Side-chain preferences of a helical minibinder against a CofH/MqnC-like protein

The site on this target, a CofH/MqnC-like C-terminal domain-containing protein from Streptomyces, mixes small and hydrophobic residues with glutamines, histidines and charged groups. A binder has to cover the nonpolar parts without stranding the polar ones. All structures and binding effects here are model predictions, not experimental findings.

Target sequence: MDAADIERKVRSGERLSREDGIALYGCDDLAWLGGLAHEVRTRHSGDVAYFAARCPQDVTDLQEAVALAPRWAADGVTELRLGAGTEVDGSTLAEGVRVLRAALPEGLALTAYALRYGGAGAPVDPVALVEQLLRLRELQDETGGFHVAVPLLQDGPQGATGAEVLKAFAVARLLLDNVPHLAADWALHTEQTAQLALQHGADELTGRVVGDDVGDAVVEVVDDGSAAEQDAGALTREDLLAAIRDAGFRPVERDAHHGAVRSHEGPDPQRRESPQPMRV

Starting 90-residue binder: MSLKEVLEKLDELERRIEELEKEGEPYVERLEAIYRIIKRYVDKMIEEYGVDDDDPRFTAEAEDELSVLAVLVENLEELVERIKEERERR

Here is the predicted structure of the unmutated complex.
């Protein structure tokens, strides 16, 4: 791998190749890779990390989604996510995306894309990961309209090591030059690894938020002691804000188009011996 | 790597990051964020299990969590070292 050539491409805005992506994932220098991805992330989002109060509605069948969209909009859904189980060739998928978007009611948009990787106790396959990323990059080139990519680790936290996950986010940030945001799901990656993904290319945390702006995801308390299982993988709003601040970012609640709904204070400058003055 | 060894490395890294802050290193905020994330989860493990891995509460899940934290500490160490090397070349 020619690291200087990759750095030149990233810094000039030249698109990385398939071979570049495979070489990047095979790189053992996570500090360099994460730093490079952090540079690109900073161009997109500055000191901000995003979250949404409601997870996107997953779409697994494009024709069925056309039929269900009015119900989803009536239920307050604003964002659809394409992903898991949708396997078509790129030209067919692009046309299906255009048809769905033309049929969507006002206030509902297809803006998110989920990519599956890892699983089965094997090391993450760099070729499979890169092919998934390039399929999204091609779809976005053809259709536009995707604001956020969501890598989804198969088999949950046991599906890969922390280093494999951080490399996947960094490579995703670098290859997806036409998708401005990259989200880490805290349930599928663990809270600690999702927070660290914010320093390795991600600029959003996604997942289930308990007992606040979660829409239909109301947590019911059951007297048999199973309430914790119903809350599995969920974070409170306060925990989510703290997680983003601990990662070094200013939390921003965003709408379906990544517009700011509510901005929150960034990390407490008083935590340092010599606080950073006026770095805003 | 044991929880005790992870703690020892993390304490050393804290001092090295503080030295870079005093020298005005522009990357220090990123280093501090990574350190703080790792430290939070190490402190949670110490509170739950202590530093001794023969605690009966130290399960296979705890060993898996520790191994992730150990990798993250080593990655932070590499990042700190690379930044120091770049400063010395200037």
């Amino acid at each position: 791998m020619d690291a200087a050539d990759i750095e030149r491409k990233v810094r000039s805005g030249e698109r990385l190749s398939r071979e570049d992506g495979i070489a990047l994932y095979g790189c053992d220098d996570l500090a360099w890779l994460g730093g490079l991805a952090h540079e690109v992330r900073t161009r997109h989002s500055g000191d901000v990390a995003y979250f949404a109060a409601r997870c996107p509605q997953d779409v697994t069948d494009l024709q069925e989604a056309v039929a269900l969209a009015p119900r989803w909009a009536a239920d307050g859904v604003t964002e659809l996510r394409l992903g898991a189980g949708t396997e078509v060739d790129g030209s067919t998928l692009a046309e299906g995306v255009r048809v769905l978007r033309a049929a969507l009611p006002e206030g509902l948009a297809l803006t998110a894309y989920a990519l599956r990787y890892g699983g089965a106790g094997a090391p993450v396959d760099p070729v499979a990961l890169v092919e998934q990323l390039l399929r999204l990059r091609e779809l976005q080139d053809e259709t536009g309209g995707f604001h956020v990519a969501v890598p989804l680790l198969q088999d949950g936290p046991q599906g890969a090591t922390g280093a494999e996950v951080l490399k996947a986010f960094a490579v995703a940030r670098l290859l997806l030059d036409n998708v401005p945001h990259l989200a880490a799901d805290w349930a599928l990656h663990t809270e600690q690894t999702a927070q660290l993904a914010l320093q390795h290319g991600a600029d959003e945390l996604t997942g289930r938020v308990v007992g606040d702006d979660v829409g239909d995801a109301v947590v019911e308390v059951v007297d048999d002691g199973s309430a914790a299982e119903q809350d599995a993988g969920a974070l409170t709003r306060e925990d989510l804000l703290a997680a983003i601040r601990d990662a070094g970012f200013r939390p921003v609640e965003r709408d379906a188009h990544h517009g700011a709904v509510r901005s929150h204070e960034g990390p407490d400058p008083q935590r340092r011996e010599s606080p950073q003055p006026m770095r805003v | 790597m044991s929880l005790k060894e992870v703690l020892e490395k993390l304490d050393e890294l804290e001092r090295r990051i503080e030295e870079l802050e005093k020298e005005g290193e522009p990357y220090v905020e990123r280093l501090e964020a990574i350190y703080r994330i790792i430290k939070r989860y190490v402190d949670k493990m110490i509170e739950e299990y202590g530093v001794d891995d023969d605690d009966p509460r130290f399960t296979a899940e705890a060993e898996d969590e520790l191994s992730v934290l150990a990798v993250l500490v080593e990655n932070l160490e590499e990042l700190v070292e690379r930044i120091k090397e770049e400063r010395e070349r200037r």

Replacements are always in the binder, and target residues are labelled as such. Each variant is built on and compared with the reference, the best design up to that point.

Variant 1. Once leucine is adopted in place of Asn75, the binder is predicted to bind about as before. Both side chains rest against target Leu30, so the more hydrophobic one finds no new partner. The pose shifts, costing Glu29 its salt bridge to target Arg272. The starting design remains the reference.

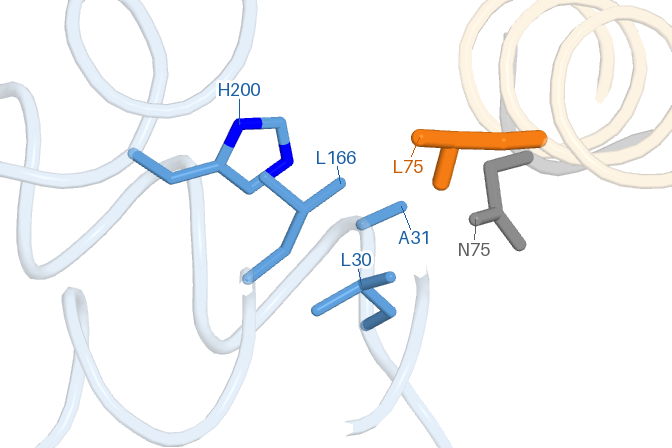
Leucine in place of Asn75 near target Leu30 and Ala31, with the old side chain gray, the new one orange and target residues blue. Throughout, dashed lines are the polar contacts of just the one model drawn; some don't hold up in repeat predictions, and the text doesn't count them.

Variant 2. With tryptophan in place of Arg30, the complex is predicted to form far more readily. Arginine lies against target His38 and hydrogen-bonds to target Gln199, including its backbone. Tryptophan keeps these contacts and also covers target Ala31, Gly34 and Gly35. Glycines leave a helix surface open, which probably suits a broad, flat ring. In the shifted pose, Tyr27 also gains hydrogen bonds to target Arg11 and Glu39. This variant becomes the reference.

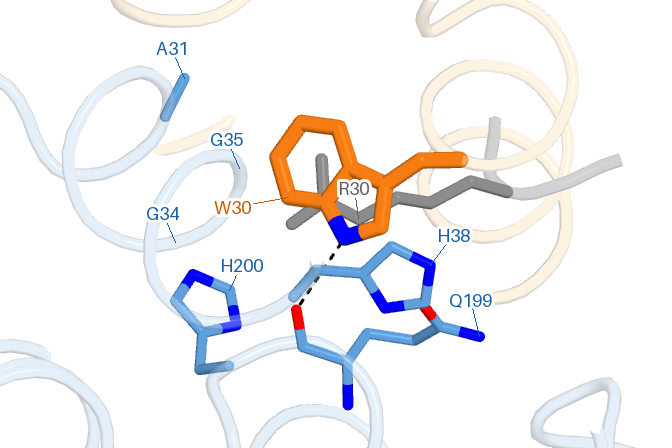
Tryptophan in place of Arg30, with target Ala31, Gly34, Gly35, His38 and Gln199.

Variant 3. With lysine in place of Arg40, tyrosine of Val68, serine of Val71 and leucine of Asn75, predicted binding appears greatly diminished. Lys40 pairs with target Asp246 but lacks arginine's hydrogen bond to target Gln195. Tyr68 trades target Gly162 for Thr190 and Thr193, Ser71 has no stable contact, and Leu75 cannot hydrogen-bond to the backbone of target Leu30. Trp30 slips off target Gly35, so the combination may unseat the ring.

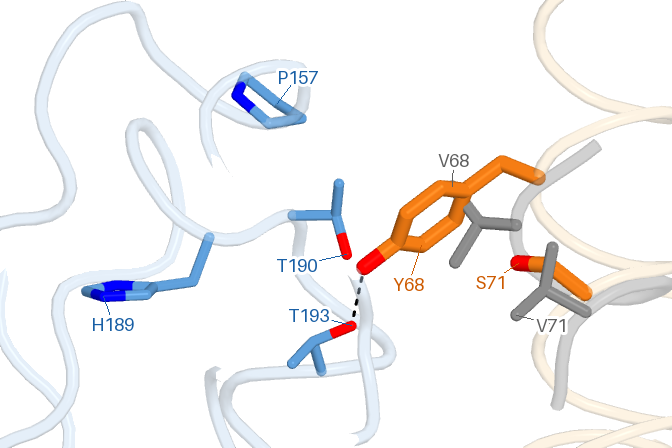
Tyrosine in place of Val68 and serine of Val71 near target Thr190 and Thr193, with the old binder overlaid on the new pose.

Variant 4. Once proline is adopted in place of Arg40, glutamate of Leu69, tyrosine of Asn75 and valine of Leu76, the binder is expected to bind much more loosely. All four positions lose their partners: target Gln195 and Asp246 for position 40, Gln192 for 69, Asp29 through Ala31 for 75, and Ala31 for 76. Proline may also distort the second helix.

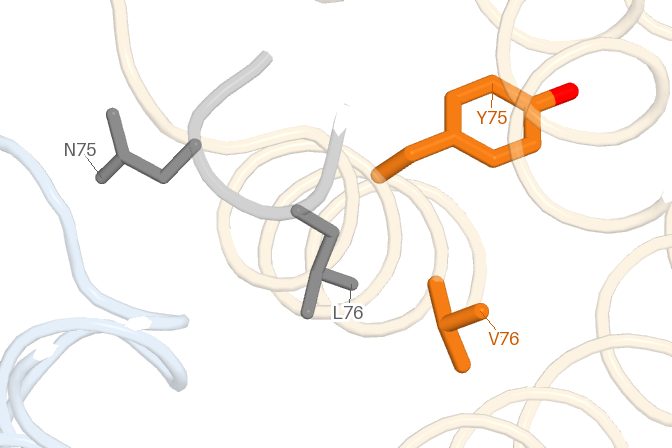
Tyrosine in place of Asn75 and valine of Leu76, with the old binder overlaid on the new pose and no target residue close enough to draw.

Variant 5. With tryptophan in place of Tyr41, histidine of Lys44, alanine of Val68 and phenylalanine of Val71, the modelled complex forms less readily. Trp41 reaches target Leu196 but loses tyrosine's hydrogen bonds to target Gln192 and Gln195. His44 has no lasting partner, and Ala68 only grazes target Gly162. Phe71 adds packing on target Leu30 and Ala163, apparently too little to compensate.

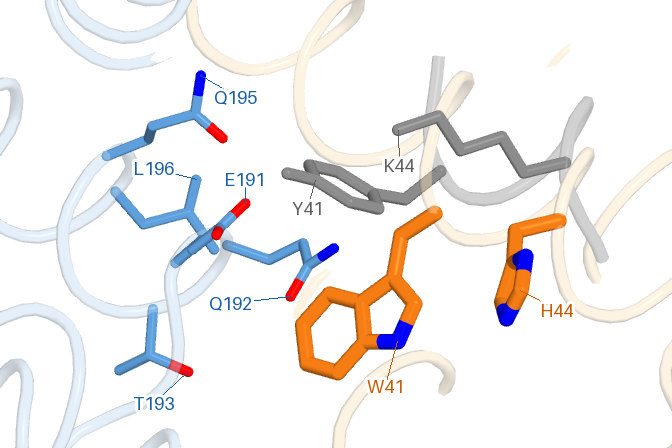
Tryptophan in place of Tyr41 and histidine of Lys44, near target Glu191, Gln192, Gln195 and Leu196.

Variant 6. With asparagine in place of Arg82, predicted binding appears diminished. The shorter, neutral side chain cannot keep the salt bridge to target Asp29. That is a plausible cause, although Tyr27 also loses its hydrogen bonds to target Arg11 and Glu39.

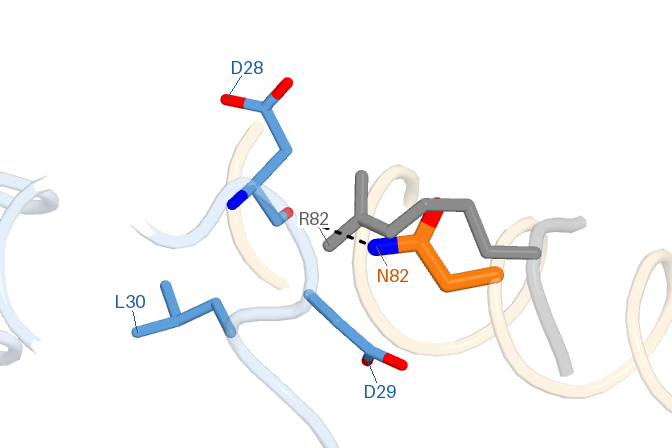
Asparagine in place of Arg82 near target Asp28, Asp29 and Leu30, with the old binder overlaid on the new pose.

Variant 7. Once leucine is adopted in place of Arg36, the binder is predicted to bind much more loosely. Arg36 has no persistent contact in the reference and leucine merely brushes target Arg272, so local contacts do not explain the drop. The pose moves, parting Tyr27 from target Arg11 and loosening Glu65 from target Gln192.

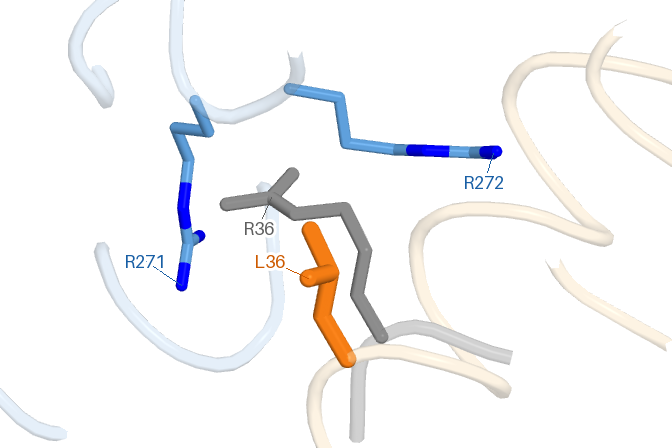
Leucine in place of Arg36, beside target Arg271 and Arg272.

Variant 8. With arginine in place of Tyr41, alanine of Glu65, phenylalanine of Leu76 and serine of Arg82, the modelled complex forms far less readily. Arg41 still meets target Gln192 but lacks tyrosine's hydrogen bonds. Positions 65, 76 and 82 let go of target Gln192, Ala31 and Asp29, respectively. The losses span the site and probably add up.

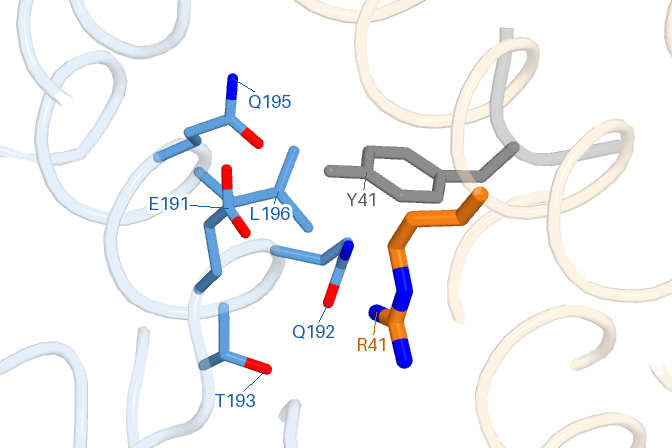
Arginine in place of Tyr41, among target Gln192, Gln195 and Leu196.

Variant 9. With tryptophan in place of both Tyr27 and Tyr41, histidine of Trp30 and glutamate of Ser67, predicted binding appears sharply diminished. His30 retains target His38 and Gln199 but uncovers Ala31, Gly34 and Gly35, consistent with that patch needing a larger ring. Trp27 reaches target Gly35, but both new tryptophans forfeit the tyrosines' hydrogen bonds. Position 67 stays out of contact.

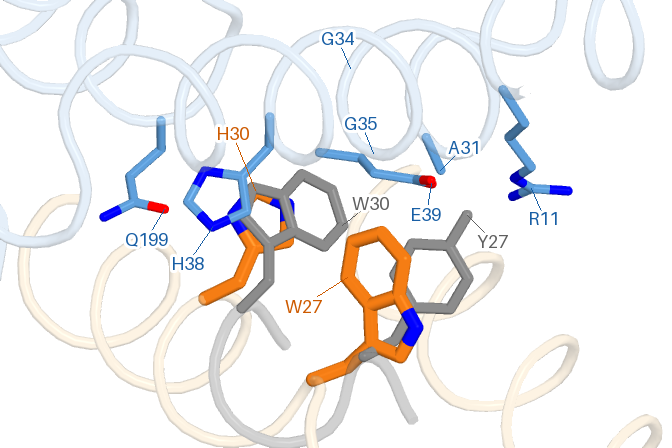
Histidine in place of Trp30 and tryptophan of Tyr27, near target Ala31, Gly34, Gly35, His38 and Glu39.

Variant 10. Once phenylalanine is adopted in place of Tyr27, alanine of Glu32, isoleucine of Glu61 and glutamine of Glu65, the binder is predicted to bind more tightly. Phe27 exchanges hydrogen bonds to target Arg11 and Glu39 for packing on target Gly35. Ala32 and Ile61 meet target Met278 and Gln192, where the glutamates had no firm contact, and Gln65 stays on target Gln192. Added nonpolar contact and less negative charge may outweigh the lost hydrogen bonds, including those of Tyr41, but no replacement is isolated. All four pass into the new reference.

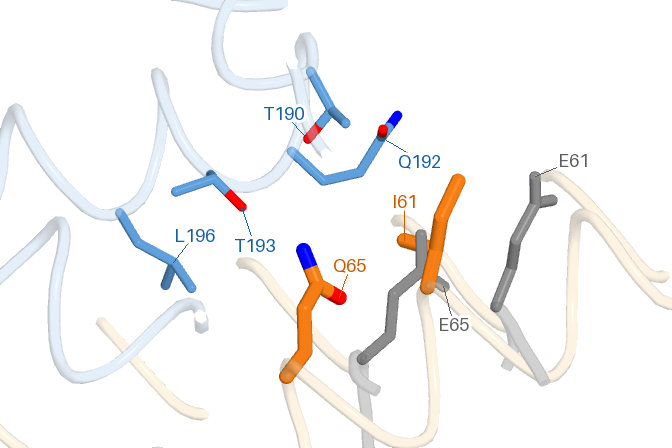
Glutamine in place of Glu65 and isoleucine of Glu61, near target Gln192 and Leu196.

Variant 11. With valine in place of Ile37, asparagine of Ile38, histidine of Tyr41 and lysine of Ile61, the complex is predicted to form far less readily. Val37 keeps the same partners, and His41 adds a hydrogen bond to target Gln195. However, Lys61 leaves target Gln192, and Arg40 loses its backbone partner, target Asp246. Asn38 hardly reaches the target, like the isoleucine before it, but could weaken the binder's own helix packing.

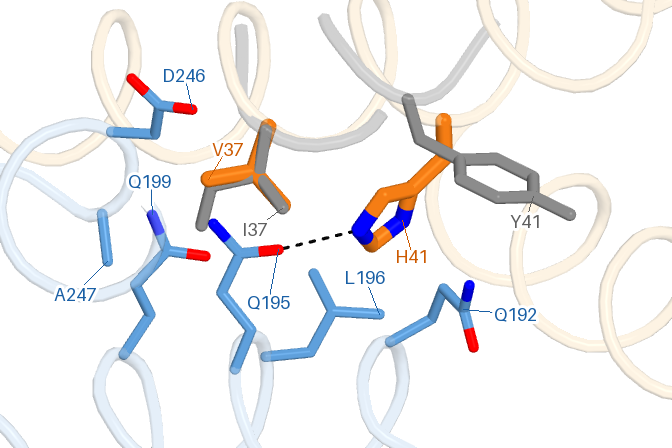
Valine in place of Ile37 and histidine of Tyr41, with target Gln192, Gln195, Leu196 and Ala247.

Variant 12. With lysine in place of Glu21, leucine of Ile37, aspartate of Leu72 and histidine of Arg82, modelled binding appears greatly diminished. Lys21 leaves target Met278 and Arg279, perhaps repelled by the arginine. Asp72 abandons target Leu30 and Ala31, a nonpolar patch ill suited to a carboxylate. Leu37 keeps isoleucine's partners and adds target Asp246, while His82 loses an already faint contact with target Asp29.

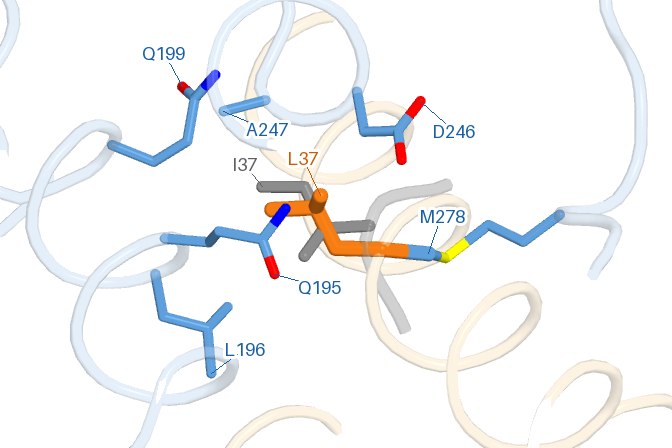
Leucine in place of Ile37, with target Gln195, Leu196, Asp246 and Ala247.

Variant 13. Once methionine is adopted in place of Glu21, phenylalanine of Ile37, arginine of Ile61 and alanine of Leu72, the binder is expected to bind far more loosely. No reliable placement emerges, so the new contacts are unknown. Phe37 might crowd target Gln195, Leu196 and Ala247, and Ala72 might leave a gap over target Leu30 and Ala31.

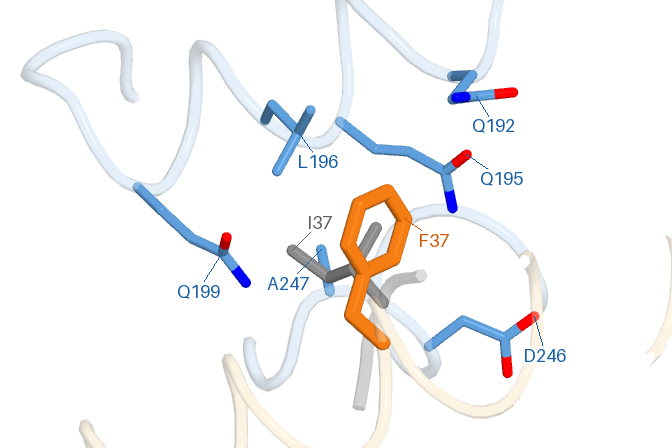
Phenylalanine in place of Ile37, with target Gln195, Leu196 and Ala247.

Variant 14. With tryptophan in place of Glu21, valine of Ala33, leucine of Ile34 and aspartate of Tyr41, the modelled complex forms much less readily. Trp21 moves from target Met278 and Arg279 to Pro277, and Leu34 from target Gln199 to Leu196. Val33 meets target Ala247 and Asp41 hydrogen-bonds to target Gln192. These gains apparently fail to offset Ile61 leaving target Gln192 and Arg40 losing its hydrogen bond to target Asp246.

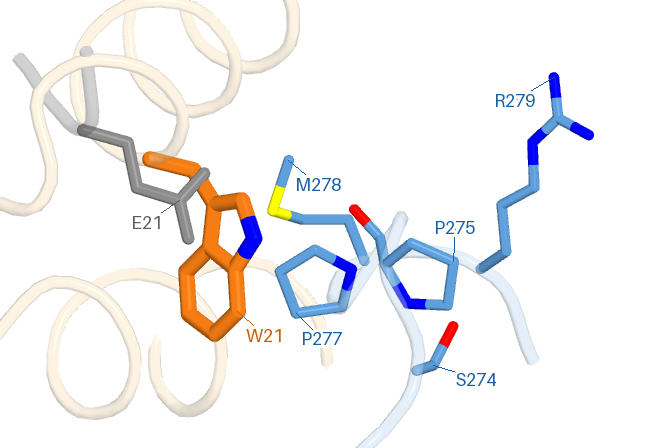
Tryptophan in place of Glu21, near target Pro277, Met278 and Arg279.

Variant 15. With arginine in place of Glu21, methionine of Arg36, histidine of Asp64 and asparagine of Gln65, predicted binding appears much diminished. Arg21 gives up target Met278 and Arg279, His64 loses the hydrogen bond to the backbone of target Gly162, and the shorter Asn65 scarcely reaches target Gln192. Met36 only skims target Pro275, so little makes up for these losses.

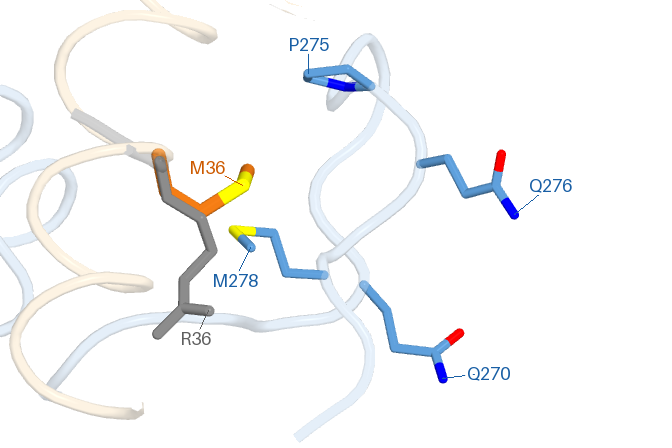
Methionine in place of Arg36, near target Pro275, Gln276 and Met278.

Variant 16. Once tryptophan is adopted in place of Ile34, the binder is predicted to bind much more loosely. The ring contacts target Leu196 and His200 instead of Gln199, and the pose shifts. Phe27 leaves target Gly35, Ile61 leaves target Gln192, and Arg40 loses its hydrogen bond to target Asp246. Such scattered losses suggest that the ring is too bulky for this central position.

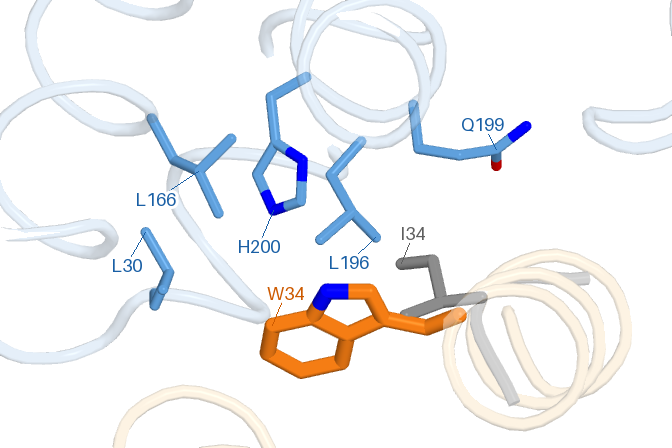
Tryptophan in place of Ile34, with target Leu196, Gln199 and His200.

Variant 17. With valine in place of Ile34, phenylalanine of Tyr41, methionine of Gln65 and arginine of Leu79, the complex is predicted to form more readily. Val34 keeps target Gln199, and Phe41 keeps target Gln192, shedding a hydroxyl that no longer bonds to the target. Met65 extends from target Gln192 to Leu196, a natural partner for its nonpolar chain, while Arg79 only grazes target Trp32. Phe27 gains target Ala31 and Trp32, though Asp64 loses its hydrogen bond. Closer nonpolar packing may explain the gain, which belongs to the set. This variant becomes the reference.

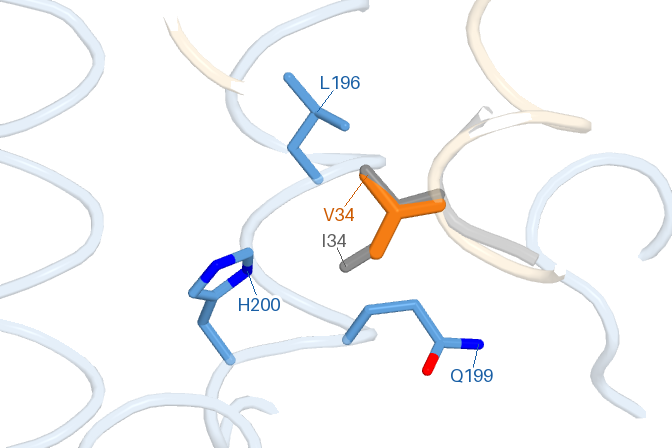
Valine in place of Ile34, with target Leu196, Gln199 and His200.

The best design overall is variant 17, which also carries the replacements of variants 2 and 10. It is predicted to bind far better than the starting binder, with a confidently modelled interface.

Final sequence: MSLKEVLEKLDELERRIEELEKEGEPFVEWLAAVYRIIKRFVDKMIEEYGVDDDDPRFTAIAEDMLSVLAVLVENLEERVERIKEERERR

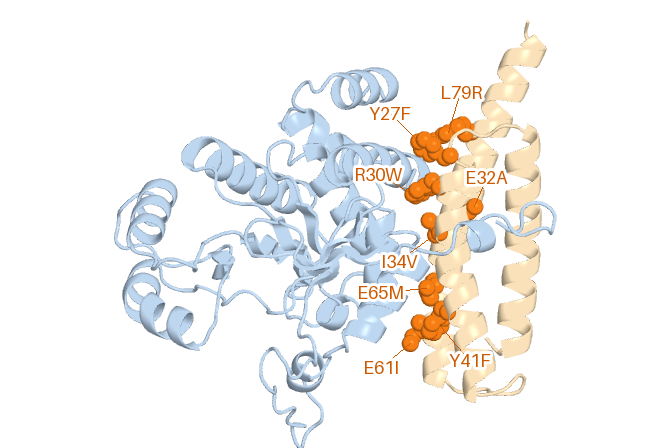
The final complex, with the target pale blue, the binder pale orange and side chains that differ from the start as orange spheres.

The predictions favor, most clearly, tryptophan at binder position 30, covering target Ala31, Gly34, Gly35 and His38 while hydrogen-bonding to the backbone of target Gln199. Phe27 extends that cover. They also favor compact aliphatic residues at 34 and 37 against target Gln195, Leu196, Gln199 and Ala247, and nonpolar ones at 41, 61 and 65 around target Gln192. Val68 sits on target Gly162 and Leu166, while Val71, Leu72 and Leu76 cover target Leu30 and Ala31. Most of these preferences rest on combined replacements.

The polar anchors in the final model are Arg40 with target Asp246, Asn75 with the backbone of target Leu30 and Ala31, and Arg36 with the backbone of target Arg272. Single replacements argue against a bulky ring at 34, leucine at 36 and asparagine at 82. Combined ones suggest avoiding a smaller ring at 30, proline at 40, and charged side chains at 61 and 72.